Redesigning a minibinder against a DCL family protein

The starting design is a helical minibinder of 82 residues, modelled against a DCL family protein from Massilia polaris.

Target sequence: MQNYKIMTRAIELNNGRFWRTFGEVAKHFSDMLSRYSPGDEVTDSKDHEDLCALLSRYDSILDRDRPSKIGCGIKYFTKEHNTDFSWSSTGFWVHRNDGSSCDFSLKKALGPLPEK

Starting binder: SIARIERIARETVREVLSPGATGAEMLEEALRRIIRRYPVTEYTLEHYAFYVLVFLAEHGAFDFEKGGEEADRAFERVAAEL

Modelled complex:
């Protein structure tokens, strides 16, 4: 029987990673972020794979007329300062094969999937 | 659209922020305002609730790592009235 839950349901990414709750997956990526310093490239191959899978999920929930976060292809990720906050905060940025880059929200990437 | 849901959720969070309320109480109030103002299905209510929680967290009013059970109970109360 399906429960109407938004925060205590399981999350699975397309690389096979699985967490029992939103809190656990949020902690996973928050812990990952804490292992890097602003300006660092994400060099751990498992972190890279997890971020690719997360970004694929993000693109699957965006409106069709919005630019995809993946764009022309993922080259690498960095940790950077976010300029939208009045105090120092940081997040991951995707760098694409064409040299473009953008940030993406770890929390928004975990949103409800489109209706099936 | 997701963009419209995000915008509405952000605006509604700013209306309901209160120093004396819990994150779950602010979620509940935000969703009730959204239902009064916009056509809502169970599907879109779920999306509104998620983005309300994202923006509450941005204001320090909700903890994604620890607050999920209270948030789900609040959501279920509102969804049951839909």
């Amino acid at each position: 029987m399906q429960n109407y839950k938004i925060m205590t349901r399981a999350i699975e990414l397309n690389n096979g990673r699985f967490w029992r709750t939103f809190g656990e997956v949020a902690k996973h990526f928050s812990d990952m972020l804490s292992r890097y310093s602003p300006g660092d490239e994400v060099t751990d191959s498992k972190d890279h794979e997890d971020l690719c899978a997360l970004l694929s999920r993000y693109d699957s929930i965006l409106d069709r007329d919005r630019p995809s976060k993946i764009g022309c292809g993922i080259k690498y990720f960095t940790k950077e300062h976010n300029t939208d906050f009045s105090w120092s905060s940081t997040g991951f940025w995707v760098h694409r094969n064409d040299g473009s880059s953008c940030d993406f929200s770890l929390k928004k990437a975990l949103g409800p999937l489109p209706e099936k | 659209s997701i963009a419209r849901i995000e915008r509405i959720a952000r605006e509604t969070v700013r209306e309901v922020l209160s120093p004396g309320a819990t994150g779950a109480e602010m979620l509940e109030e935000a969703l009730r305002r959204i239902i009064r103002r916009y056509p809502v299905t169970e599907y879109t209510l779920e999306h509104y609730a998620f983005y309300v929680l994202v923006f509450l967290a941005e204001h320090g009013a909700f903890d994604f790592e620890k607050g999920g059970e209270e948030a789900d109970r609040a959501f279920e109360r509102v969804a049951a009235e839909l």

The binder's helix 3 lies across target Ile6, Met7, Phe22 and the stretch from Lys107 to Glu115. Helix 1 meets target Asp63 and Lys108, the loop after helix 3 reaches target Met7 and Lys27, and helix 4 follows the target's N-terminal segment. All structures and binding effects here are computed, not measured. Each round makes substitutions in the parent, the best binder so far, and is compared with it.

Round 1. Does p.Glu69Ala help or harm binding? Prediction: neither, really. Both side chains only graze target Thr8 from helix 4, so there seems little to lose. The parent stays.

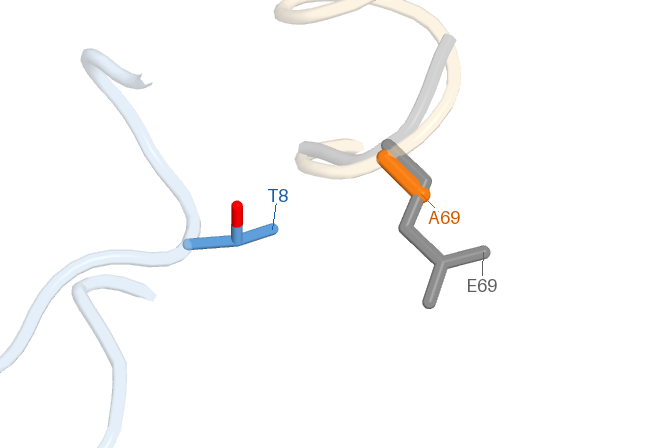
p.Glu69Ala beside target Thr8, with the old side chain gray, the new one orange and target residues blue. The close-ups each come from a single predicted structure, whose polar contacts are dashed; the text follows the consensus of the predictions, so the two can differ.

Round 2. Does p.Phe62Arg strengthen or weaken the complex? Prediction: it weakens it greatly. The loop's Phe62 rests against target Met7, whereas the arginine variant has no reliable placement. A charge probably suits this greasy contact poorly. The parent stays.

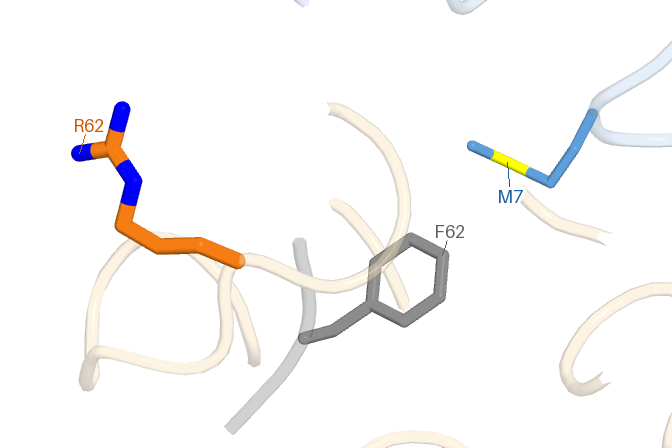
p.Phe62Arg beside target Met7.

Round 3. Should the p.Glu42Pro variant bind worse than the parent? Prediction: no, about the same. Neither residue makes a lasting target contact, and this position lies at the start of helix 3, where proline is often tolerated. The substitution is not kept.

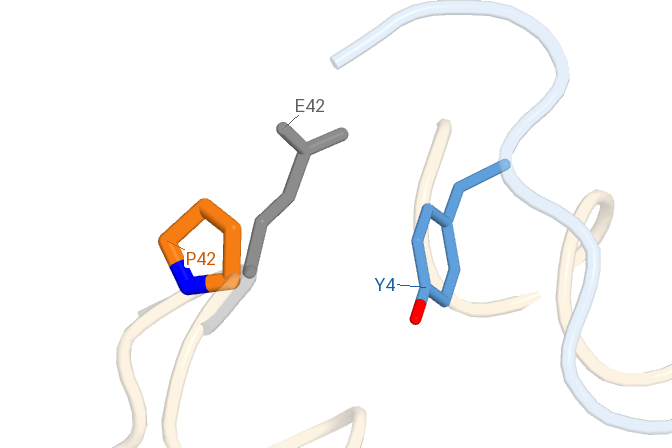
p.Glu42Pro near target Tyr4.

Round 4. Is the binder worse after p.Phe62Leu + p.Phe75Tyr? Prediction: yes, it binds worse. Leucine hardly reaches target Met7, while tyrosine on helix 4 keeps phenylalanine's contacts with target Tyr4 and Ile6. The thinner methionine contact is a plausible cause, but neither substitution is tested alone. Both are dropped.

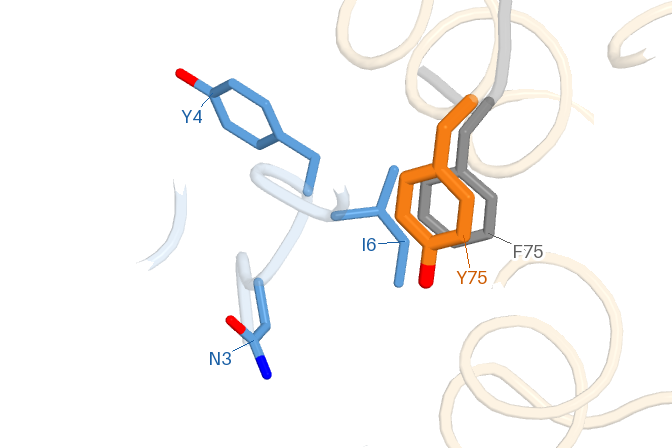
p.Phe75Tyr with target Asn3, Tyr4 and Ile6.

Round 5. Does p.Tyr51Trp make the binder stick better? Prediction: no, binding stays roughly where it is. Either ring leans on target Lys108 from helix 3, and the larger one finds no new partner. The parent stays.

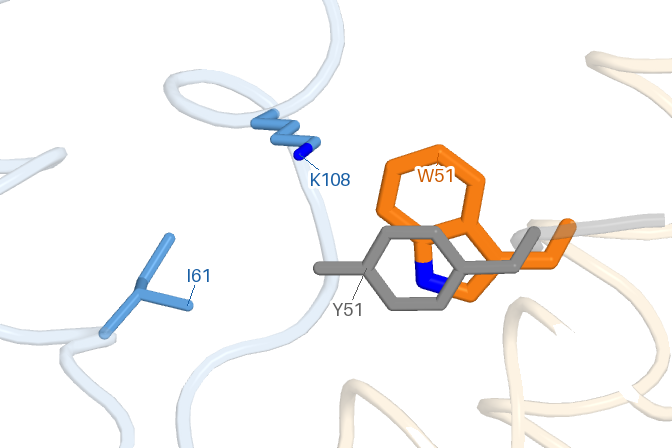
p.Tyr51Trp with target Ile61 and Lys108.

Round 6. Is p.Ile2His + p.Glu42Asp an upgrade? Prediction: no, a downgrade. In helix 1, histidine keeps the backbone hydrogen bond to target Asp63 but loses isoleucine's packing against it. Asp42 merely brushes target Gln2, and binder Tyr43 leaves target Pro114. Lost packing may explain the result, though the substitutions cannot be separated. Neither is kept.

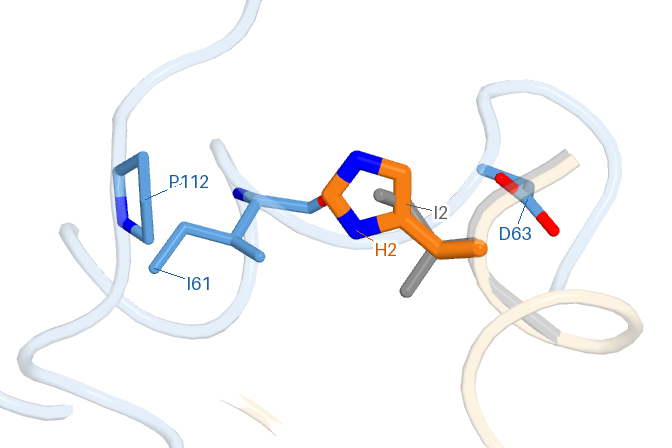
p.Ile2His with target Ile61, Asp63 and Pro112.

Round 7. Does p.Glu46Tyr help or harm binding? Prediction: it helps. On helix 3, glutamate touches target Ile6 and Pro112 and forms a salt bridge with target Arg9. Tyrosine keeps the first two contacts, extends over target Tyr4 and Lys5, and hydrogen-bonds to Arg9 and the Lys5 backbone. A broad ring with a polar tip apparently more than repays the lost salt bridge. This variant becomes the parent.

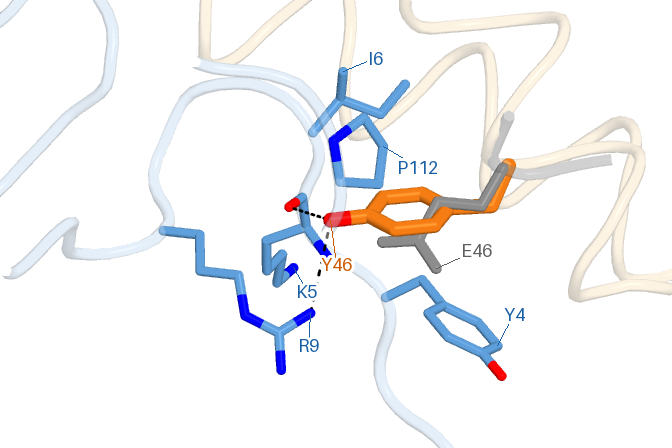
p.Glu46Tyr with target Tyr4, Lys5, Ile6, Arg9 and Pro112.

Round 8. Does p.Phe64Val strengthen or weaken the complex? Prediction: it strengthens it. This loop phenylalanine touches target Met7, Phe22 and Lys107, and valine retains only the last two. The contacts alone do not explain the gain; perhaps the smaller side chain lets the loop settle more comfortably. Val64 is carried forward.

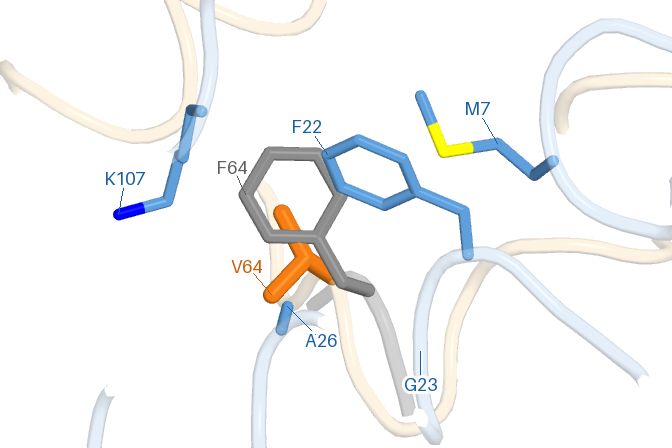
p.Phe64Val with target Met7, Phe22, Gly23, Ala26 and Lys107.

Round 9. Should the p.Glu65Lys + p.Phe75Ile variant bind worse than the parent? Prediction: yes, far worse. Loop position 65 still touches target Lys27, but now sets one positive charge beside another. Ile75 keeps the contact with target Ile6 and adds Tyr4, while binder Ala49 and Phe50 lose target Ile6 and Met7, respectively. Repulsion is a reasonable suspect, though losing the ring could also matter. The parent stays.

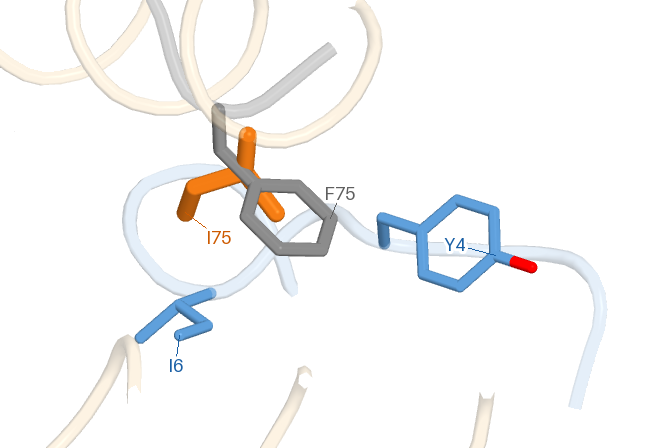
p.Phe75Ile with target Tyr4 and Ile6.

Round 10. Is the present parent a worse binder after p.Glu42Pro? Prediction: no, it binds about the same. Glu42 now rests on target Tyr4, which proline scarcely reaches, so that contact appears dispensable. The parent stays.

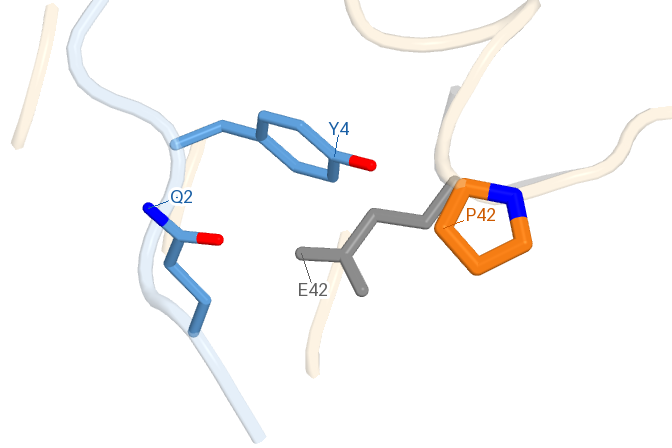
p.Glu42Pro with target Gln2 and Tyr4.

Round 11. Does p.Tyr46His + p.Glu65Ser make the binder stick better? Prediction: no, it makes binding worse. Histidine preserves much of tyrosine's footprint but loses target Ile6 and the hydrogen bond to target Arg9. Serine only skims target Gly23 and Lys27, where glutamate lies against the lysine. Either shortening could be responsible, and both are dropped.

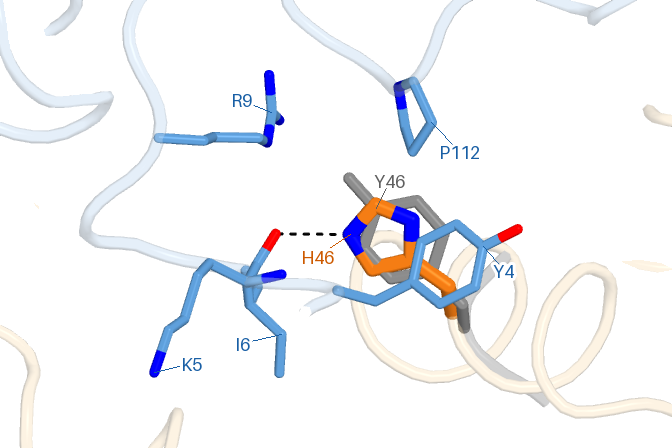
p.Tyr46His with target Tyr4, Lys5, Ile6, Arg9 and Pro112.

Round 12. Is p.Glu69Phe an upgrade? Prediction: no, a sideways move. The ring settles on target Thr8, which glutamate only grazes, while binder Phe50 loses target Ile6 and Met7. Extra packing at this edge seems to bring no net benefit. The parent stays.

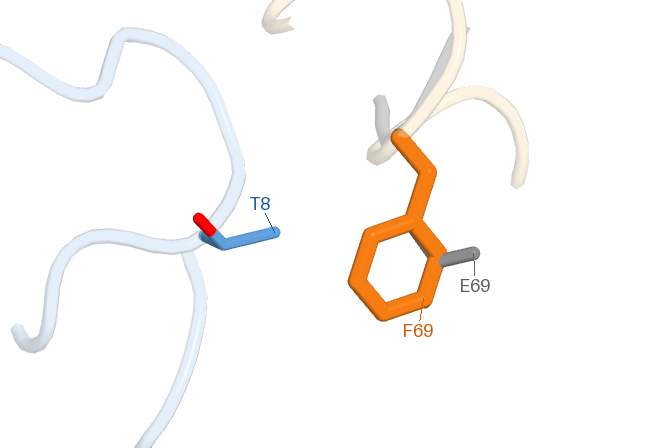
p.Glu69Phe beside target Thr8.

Round 13. Does p.Phe50Lys + p.Glu65His help or harm binding? Prediction: it harms it severely. In the parent, Phe50 on helix 3 nestles among target Ile6, Met7, Phe22, Lys108 and Leu110 through Pro112, and Glu65 meets target Lys27. The variant yields no trustworthy complex. Burying a charge in that largely nonpolar hollow is probably costly, although histidine's share is unknown. Neither substitution is kept.

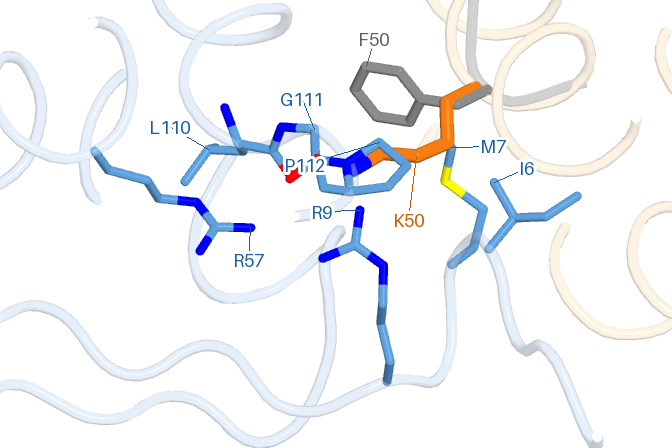
p.Phe50Lys, laid onto the parent's pose, with target Ile6, Met7, Arg9, Arg57, Leu110, Gly111 and Pro112.

Round 14. Does p.Ile2Val + p.Ala57Asp strengthen or weaken the complex? Prediction: it strengthens it. Valine keeps isoleucine's contacts with target Asp63 and adds target Ile61. On helix 3, alanine hardly reaches target Lys107, whereas aspartate lies against it and forms a salt bridge. Binder Glu65 also gains target Ala26 and a hydrogen bond to target Ser30. Both substitutions make chemical sense, so neither can claim the credit alone. The pair is carried forward.

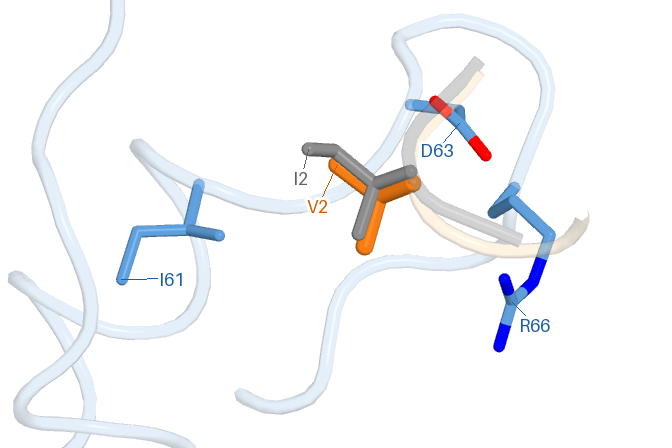
p.Ile2Val with target Ile61, Asp63 and Arg66.

Round 15. Should the p.Glu69His variant bind worse than the parent? Prediction: no, about the same. Histidine sits closer against target Thr8 than glutamate does, and nothing else changes. As with alanine and phenylalanine, the position seems indifferent. The parent stays.

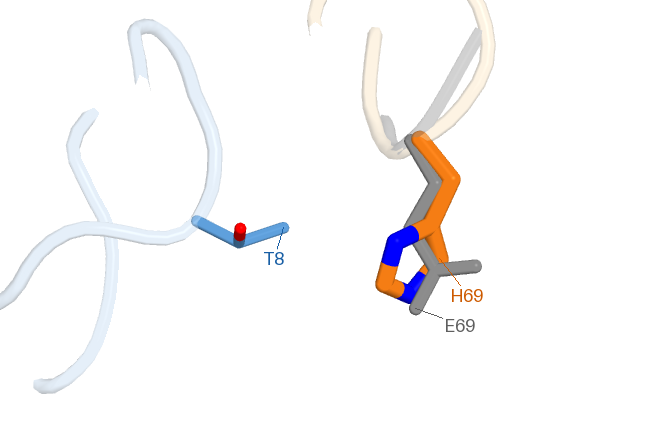
p.Glu69His beside target Thr8.

Round 16. Is the binder worse after p.Val54Pro + p.Glu65Leu? Prediction: yes, it binds far worse. In the parent, Val54 touches target Lys107, while Glu65 meets target Ala26 and Lys27 and hydrogen-bonds to Ser30. The variant cannot be placed with confidence. Proline well inside helix 3 may distort it, and leucine's side chain cannot make that hydrogen bond; either could contribute. Both are dropped.

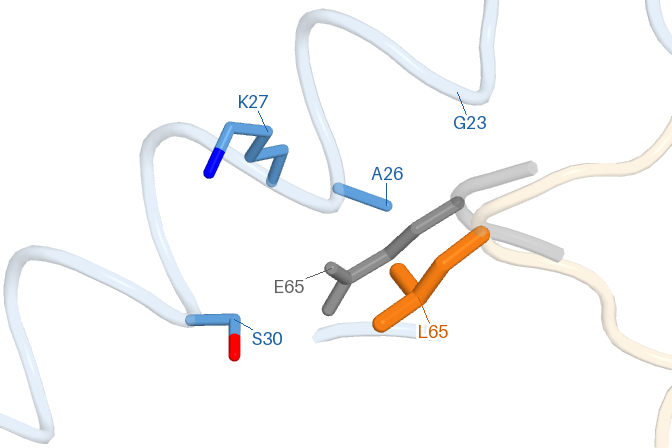
p.Glu65Leu with target Gly23, Ala26, Lys27 and Ser30.

Round 17. Does p.Leu53Phe make the binder stick better? Prediction: no, it makes binding much worse. Leucine on helix 3 lies against target Ile6. Phenylalanine meets target Met7 and Phe22 instead, and binder Asp57 loses its packing on target Lys107. The ring may be too bulky here, disturbing its neighbours. The parent stays.

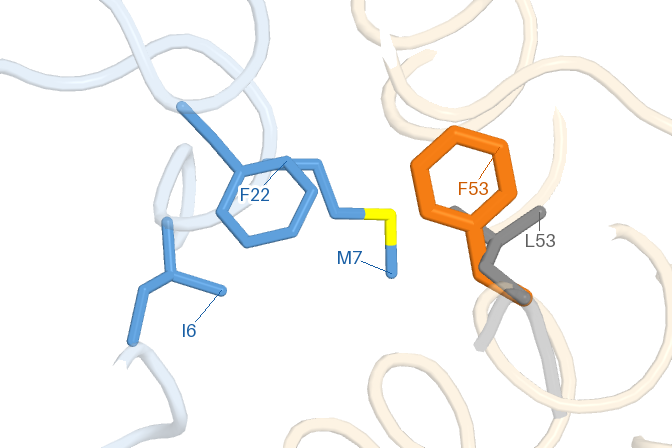
p.Leu53Phe with target Ile6, Met7 and Phe22.

The best design overall comes from round 14 and carries p.Ile2Val + p.Glu46Tyr + p.Ala57Asp + p.Phe64Val. It is predicted to bind far better than the starting design, with a confidently modelled interface.

Final binder: SVARIERIARETVREVLSPGATGAEMLEEALRRIIRRYPVTEYTLYHYAFYVLVFLDEHGAFDVEKGGEEADRAFERVAAEL

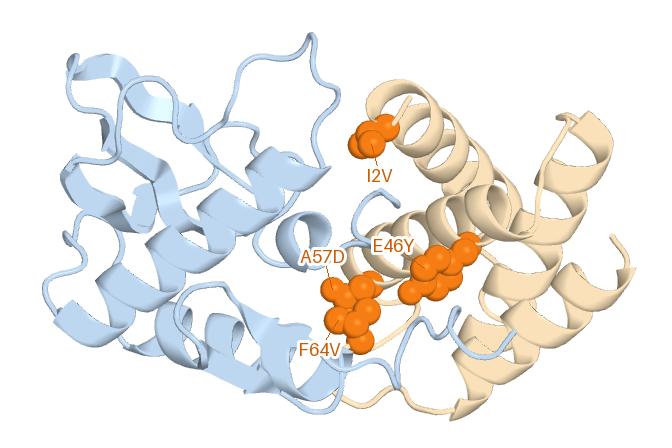
The final complex, with the target pale blue, the binder pale orange and side chains that differ from the start as orange spheres.

What does this target want from a binder? The predictions favor a closely fitted nonpolar core: binder Phe50 against target Phe22 and Leu110 through Pro112, Leu53 on target Ile6, and Phe62 on target Met7. They favor tyrosine at binder position 46, combining packing with hydrogen bonds along the target's N-terminal segment, and valine over phenylalanine at 64. Binder Asp72 hydrogen-bonds to that same segment, though it is never varied.

Around the core, the favored design sets acids against lysines: binder Glu6 with target Lys108, Asp57 with target Lys107, Glu65 with target Lys27 and Glu76 with target Lys5. It also places binder Val2 against target Ile61 and Asp63. Support for Val2 and Asp57 is joint, and although every variant replacing Glu65 is predicted to bind worse, each carries a second substitution. Binder positions 42 and 69 appear permissive, and tryptophan at 51 offers no predicted gain.

The predictions argue against arginine at binder position 62 and a bulky ring at 53. Less certainly, because these come only in pairs, they also discourage lysine at 50 or 65 and proline at 54, inside the main binding helix.